Biochemist: The target is a nucleotide-binding universal stress protein of the UspA family, from Carboxydocella.

Target sequence: MKKILVAVDGSRHSDKALKAVKDLLRLNDSLAITVLYVIDIPNNVLAHQAGEISPAVFEEQARINAETVLARARDFFRIDGFEVQTLSKYGHPATVICKVAEYEGYDMIVVGSRGLGAVKGLFMGSISSKVAHLAPCPVLIVK

Starting nanobody: QVQLQESGGGLVQPGGSLRLSCAASGTSIMSLNAGWYRQAPGKERELVASIKRSGRIFYAESVEGRFTISRDNVKNTLYLQMNSLKPEDTAMYYCRDAITDSWGQGTQVTVSS

This is the structural model for those sequences.
């Protein structure tokens, strides 16, 4: 196992996923880590209306948030002397995660069990469930 | 239990050199994810350099090319050779094992004319 893709969205659950990956690195520092943030722009934002944020303004804010989350992830690894790659992509999270894992040849996907919109009582969020179903490689779901 | 003790700090002029030492006890230095950190007054502690048990080395951009991390299995000691020192390098320097999160007491480095 050489390449790991960990998907994050800034939630508490994705932070647990980062911690799990850092623990793996402490055991085997030859692992190549990429932290992926998927920017998902809803269709209703693309259909601009009076009084709503324009698609360009929403996209810029989403891009800034993605970089903030990815910068925090880099710092989290760097404090222990680990360098990781970071990547942001546009699209539906589960689809993008699985395509990146397939096309770039990742050996494992790591995701949190839920995301930012977590509902109490649910076992898994919709994104982690879809990734587990569609992934081309092993998936570690971190609770 | 891993115990770490730093030495070798002091006052040096800009452009000068120092070598910091971190003596390890309780385990082999070769089995640690060992690193040097520094903290200037009013600033956050930052990683300067590390060497993993595998031998893989990391340097902060601010020190790359000027600082060299190494370890000596016989003396069970981690070193930081600091060349071309600048006033910005003034800080308390700490040795750490990232596996156990064990820290030394620190040694002061002051770069001043």
């Amino acid at each position: 196992m050489k390449k790991i893709l960990v998907a994050v969205d800034g939630s508490r659950h994705s932070d647990k996923a980062l911690k799990a990956v850092k623990d793996l690195l402490r055991l085997n520092d030859s692992l190549a880590i990429t932290v992926l943030y998927v920017i998902d722009i809803p269709n209703n934002v693309l259909a601009h209306q009076a009084g709503e944020i324009s698609p360009a303004v929403f996209e810029e804010q989403a891009r800034i948030n993605a970089e903030t989350v990815l910068a925090r992830a880099r710092d989290f690894f760097r404090i222990d002397g680990f360098e990781v790659q970071t990547l942001s992509k546009y699209g539906h999270p589960a689809t993008v995660i699985c395509k990146v894992a397939e096309y770039e040849g990742y050996d494992m996907i790591v995701v949190g069990s839920r995301g930012l919109g977590a509902v109490k009582g649910l076992f898994m969020g919709s994104i982690s469930s879809k990734v587990a179903h569609l992934a081309p490689c092993p998936v570690l779901i971190v609770k | 239990q891993v115990q770490l003790q730093e030495s070798g700090g002091g006052l040096v002029q800009p452009g000068g050199s120092l070598r910091l030492s971190c003596a390890a006890s309780g385990t082999s230095i070769m089995s640690l994810n060992a690193g040097w950190y520094r903290q200037a007054p009013g600033k956050e502690r930052e990683l300067v350099a590390s060497i993993k048990r595998s031998g893989r080395i990391f340097y902060a951009e601010s020190v790359e090319g000027r600082f060299t991390i190494s370890r000596d299995n016989v003396k069970n000691t981690l070193y930081l050779q600091m060349n071309s020192l600048k006033p910005e390098d003034t800080a308390m320097y700490y040795c750490r094992d990232a596996i156990t999160d064990s820290w030394g007491q620190g040694t002061q480095v002051t770069v001043s004319s």

Structural biologist: Every structure and outcome here is a computed prediction, not an experimental measurement.

Biochemist: Numbering sequentially along each chain, what does K52V+A98V do to the nanobody?

Structural biologist: In CDR2, K52 lies against target D29, G81 and F82 and hydrogen-bonds to the backbone of D80 and G81. In CDR3, A98 rests on target D80. The mutant scores below the parent, our starting nanobody, which we keep. It has no reliable binding geometry, so contacts cannot tell us which swap matters.

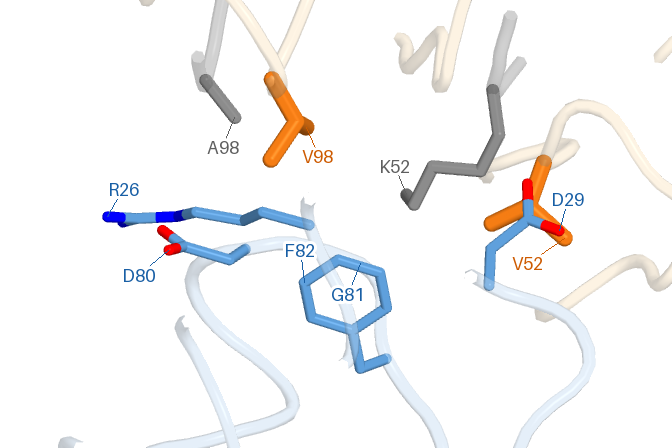
K52V+A98V near target R26, D29 and D80 to F82, with old side chains gray, new ones orange and target residues blue. Throughout, dashed lines are the polar contacts of just the one model drawn; the description keeps to bonds found in a majority of the models.

Biochemist: What about K52V+S54I?

Structural biologist: Alongside the same lysine, this replaces a CDR2 serine that hydrogen-bonds to target D29. The pair is predicted to impair binding, and the parent stays. The nanobody cannot be placed with confidence; losing two hydrogen-bonding side chains may cost more than this combination returns.

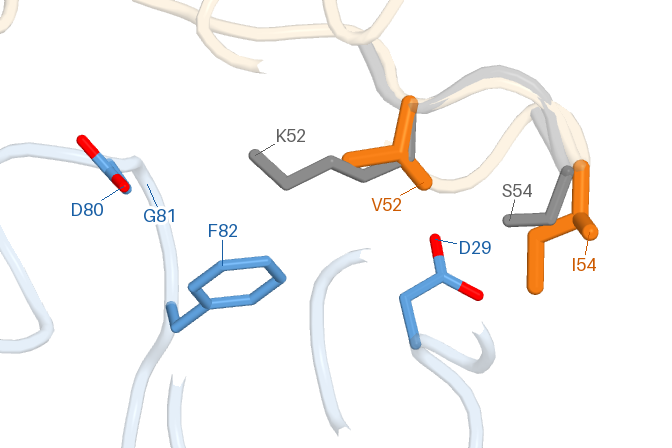
K52V+S54I laid onto the parent's pose, with target D29, D80, G81 and F82.

Biochemist: And K52V+F58V?

Structural biologist: Here the lysine changes with CDR2's F58, whose ring meets target R78, G81 and E83. This mutant is predicted to bind better and becomes the parent. V52 sits against target D29 and F82, and V58 against R78 and E83. The binder's backbone gains hydrogen bonds from R53 and S54 to target D29, and from Y59 to target R78. Perhaps trimming both side chains lets CDR2 settle closer.

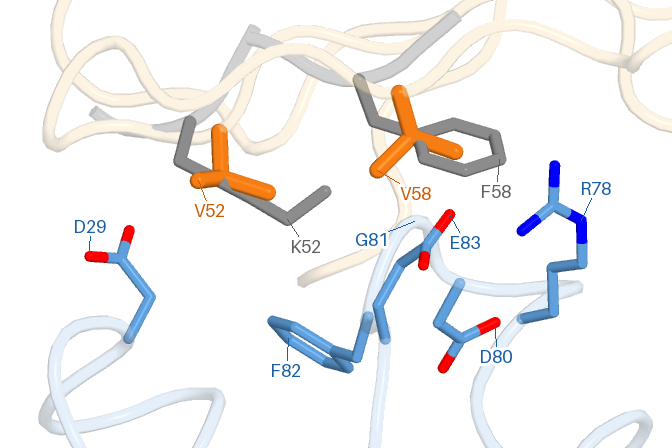
K52V+F58V among target D29, R78 and D80 to E83.

Biochemist: How does S50N+S54I compare with that parent?

Structural biologist: S50, in CDR2, only grazes target G81, while S54 bonds to target D29 through both backbone and side chain. These swaps are expected to hurt and are dropped. N50 rests on target G81, and I54 on D29 and S30. Binder N33 gains a hydrogen bond to target D80's backbone, and binder R53 a salt bridge to D29. Those gains may not cover the serine's lost bonds and the cost of accommodating asparagine.

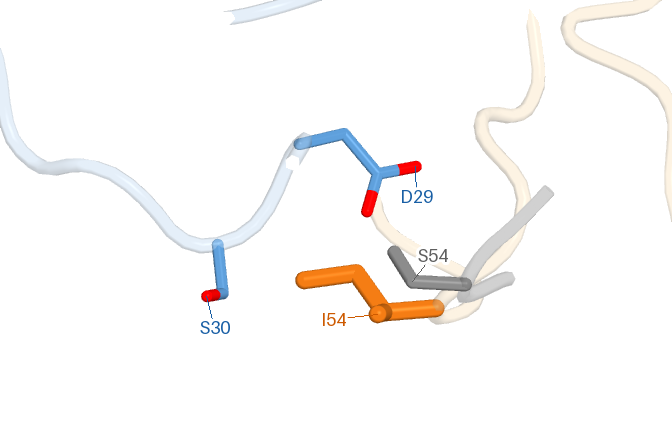
S54I beside target D29 and S30.

Biochemist: What happens with V52M+Y59D?

Structural biologist: V52 contacts target D29 and F82, and CDR2's Y59 bonds through its backbone to target R78. The mutant scores far below the parent, which stands. No dependable pose emerges. Methionine might fit poorly where valine sat, or aspartate might unsettle the backbone at 59.

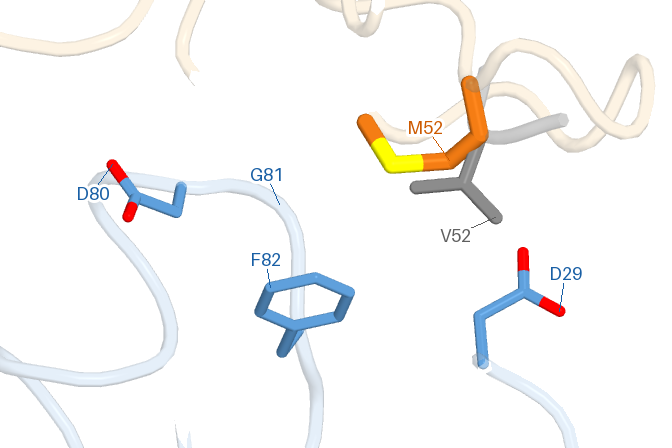
V52M with target D29, D80, G81 and F82.

Biochemist: And Y59Q+I99L?

Structural biologist: Y59 has that backbone bond to target R78, while I99 in CDR3 makes no consistent contact. The pair is predicted to stabilize the complex, so both swaps carry forward. Q59 keeps the bond, L99 reaches target R26, and V58 adds contact with target G81, though binder R53 loses a hydrogen bond to target L27's backbone. Leucine's shape may suit the hydrocarbon stretch of R26, but its contribution cannot be separated from glutamine's.

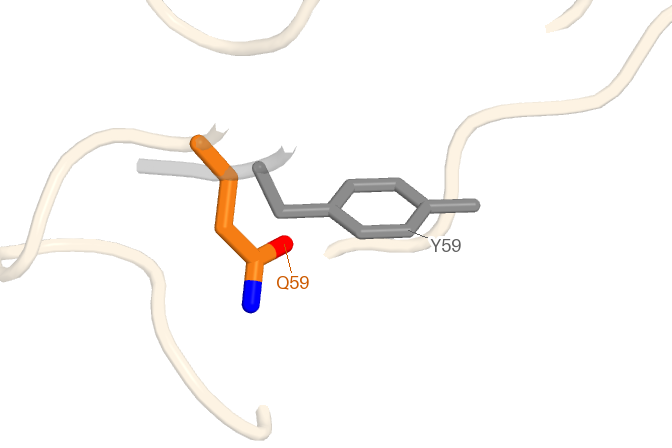
Y59Q, with no target residue near enough to draw.

Biochemist: What does S54I+A98V do on that background?

Structural biologist: S54 is hydrogen-bonded to target D29, and A98 touches target D80. Binding is predicted to be much worse, so neither swap stays. There is no trustworthy geometry to inspect. Both mutants containing A98V fall behind, which suggests limited room beside target D80 without proving it.

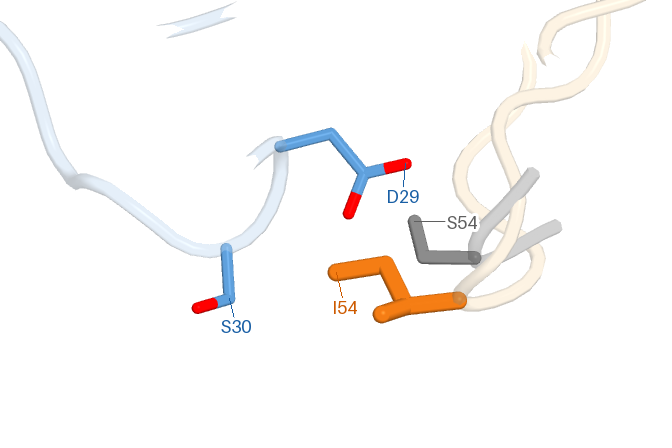
S54I next to target D29 and S30.

Biochemist: How about A34I+S54I?

Structural biologist: A34, in CDR1, has no regular contact with the target, and S54 still holds target D29. This combination is predicted to destabilize the complex, leaving the parent unchanged. I34 finds no steady partner either. I54 lies against target D29 and S30, and the salt bridge from binder R53 to D29 appears again. Position 34 usually faces into a nanobody's core, so extra bulk might disturb the support for the loops.

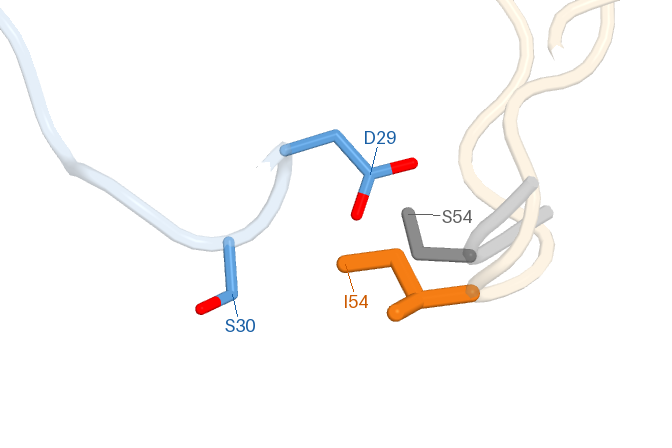
S54I and neighbouring target residues D29 and S30.

Biochemist: What comes of V52R+R96Y?

Structural biologist: V52 nestles against target D29, G81 and F82. In CDR3, R96 forms a salt bridge with target D80 and a hydrogen bond to the backbone of target I79. The swaps are predicted to impair binding severely, and the parent remains. The mutant's placement is uncertain. Tyrosine cannot replace the charge facing D80, and arginine may crowd valine's spot, so either could be responsible.

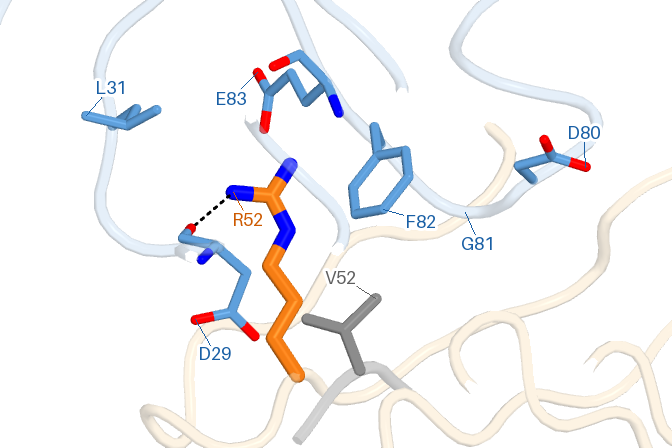
V52R with target D29, L31 and D80 to E83.

Biochemist: And N33I+S54I?

Structural biologist: N33, in CDR1, just brushes target D29 and F82, while S54 has its bonds to D29. These swaps are predicted to improve binding, and the mutant becomes the parent. I33 presses against target F82, I54 meets D29 and S30, and binder R53 both lies against D29 and forms the salt bridge. That bridge and the I54 contacts also occur in losing mutants, so the hydrophobic contact with F82 is the likelier difference, although N33I never appears alone.

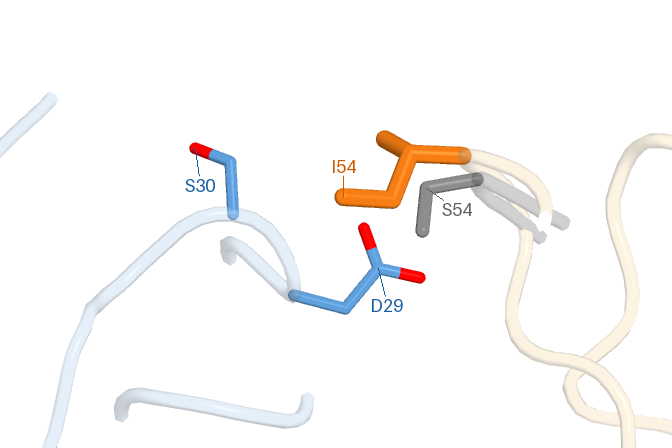
S54I alongside target D29 and S30.

Biochemist: Where does S50T+R53H land?

Structural biologist: S50 lightly touches target D80 and G81. CDR2's R53 bonds to target R26's backbone and holds target D29 through close contact, a backbone hydrogen bond and the salt bridge. The mutant scores far below the parent and is set aside. No clear binding mode appears. Histidine is shorter and mostly neutral, so it probably cannot do arginine's job, though threonine's added methyl may also matter.

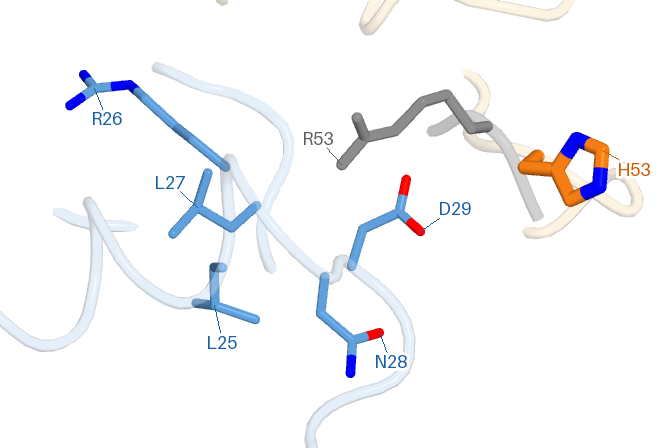
R53H laid onto the parent's pose, with target L25 to D29.

Biochemist: What about S50L+L99G?

Structural biologist: S50 skims target D80 and G81, and L99 leans on target R26. This pair is expected to hurt badly, so we keep the parent. The pose is too uncertain to read, but leucine may be too large at 50, while glycine removes the side chain meeting R26 and could loosen CDR3.

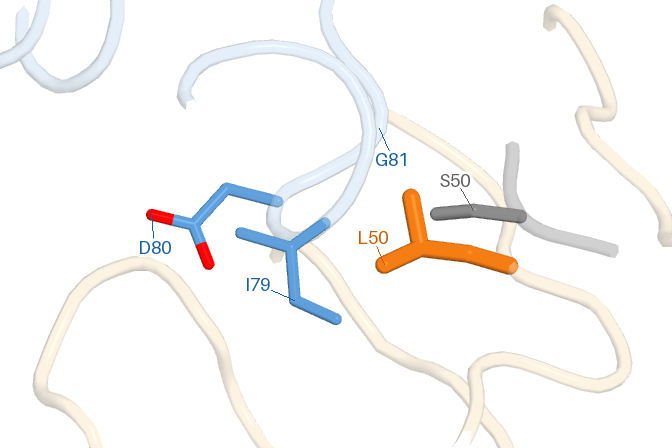
S50L near target I79, D80 and G81.

Biochemist: How does I33R+Q59D fare?

Structural biologist: I33 contacts target F82, and Q59's backbone bonds to target R78. The mutant is predicted to bind far worse, and both swaps are dropped. It has no convincing orientation on the target. A long, charged side chain may be a poor substitute for isoleucine beside F82. However, aspartate at 59 now features in two large losses and may share the blame.

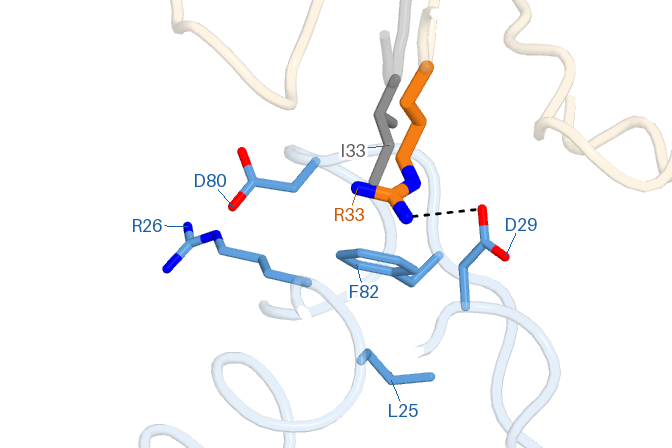
I33R with target L25, R26, D29, D80 and F82.

Biochemist: And R53H+Q59W?

Structural biologist: R53 engages target R26 and D29, and Q59 holds target R78 through its backbone. Together the swaps are predicted to destabilize the complex greatly, so the parent stands. New contacts cannot be assigned reliably. A second large loss with R53H points toward the missing arginine, although the bulky tryptophan could contribute.

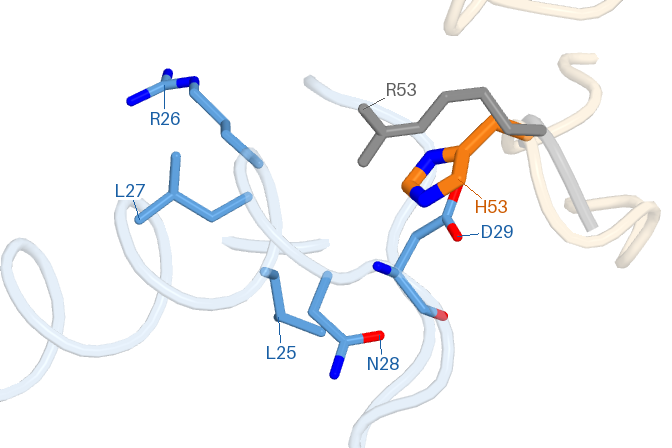
R53H superimposed on the parent's pose, beside target L25 to D29.

Biochemist: What does V58H+R96K do?

Structural biologist: V58 rests against target R78, G81 and E83, while R96 pairs with target D80 and bonds to I79's backbone. This mutant scores far below the parent and is not kept. Its geometry is unresolved. Lysine retains the charge but may not reach both of arginine's partners, and histidine puts a ring back at 58, where it may crowd the target.

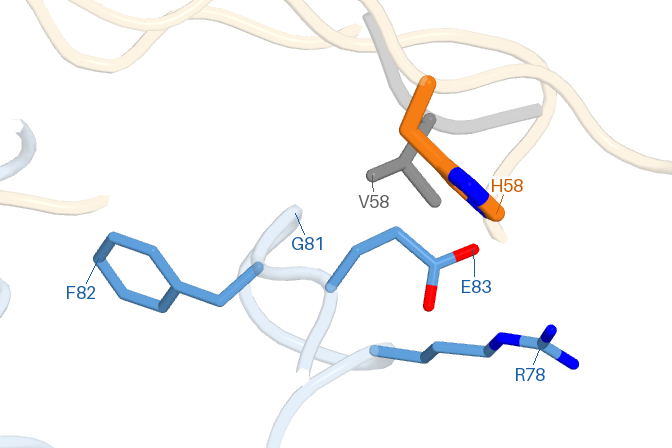
V58H with target R78, G81, F82 and E83.

Biochemist: Which design comes out best overall?

Structural biologist: The one carrying N33I+K52V+S54I+F58V+Y59Q+I99L. It is predicted to bind far better than the starting nanobody, with moderate confidence in the modelled interface.

Final nanobody: QVQLQESGGGLVQPGGSLRLSCAASGTSIMSLIAGWYRQAPGKERELVASIVRIGRIVQAESVEGRFTISRDNVKNTLYLQMNSLKPEDTAMYYCRDALTDSWGQGTQVTVSS

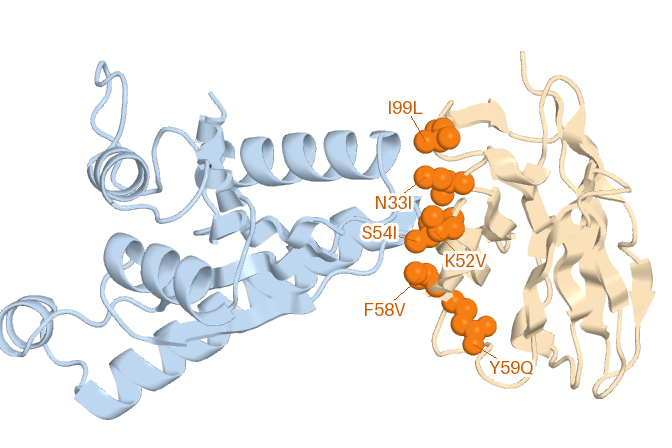
The whole final complex, with the target pale blue, the binder pale orange and side chains that differ from the start as orange spheres.

Biochemist: So what does this target want from a binder?

Structural biologist: The predictions favor aliphatic side chains over its two loops and the adjoining helix ends: binder I33 and V52 on target F82, I54 on target D29 and S30, V58 across target R78, G81 and E83, and L99 on target R26. They also favor arginines at binder positions 53 and 96, each pairing with a target aspartate, D29 or D80, while bonding to nearby backbone. Further hydrogen bonds run from framework Y37 to target I79's backbone, from binder R56 to the backbone of target D29 and S30, and from binder Q59's backbone to target R78.

They disfavor replacing those two arginines, enlarging binder positions 34, 50 or 98, putting long side chains at 52, or placing aspartate at 59, though each warning rests on paired swaps. Context matters too: K52V and S54I each appear in losing mutants, and are predicted to improve binding only alongside F58V and N33I, respectively.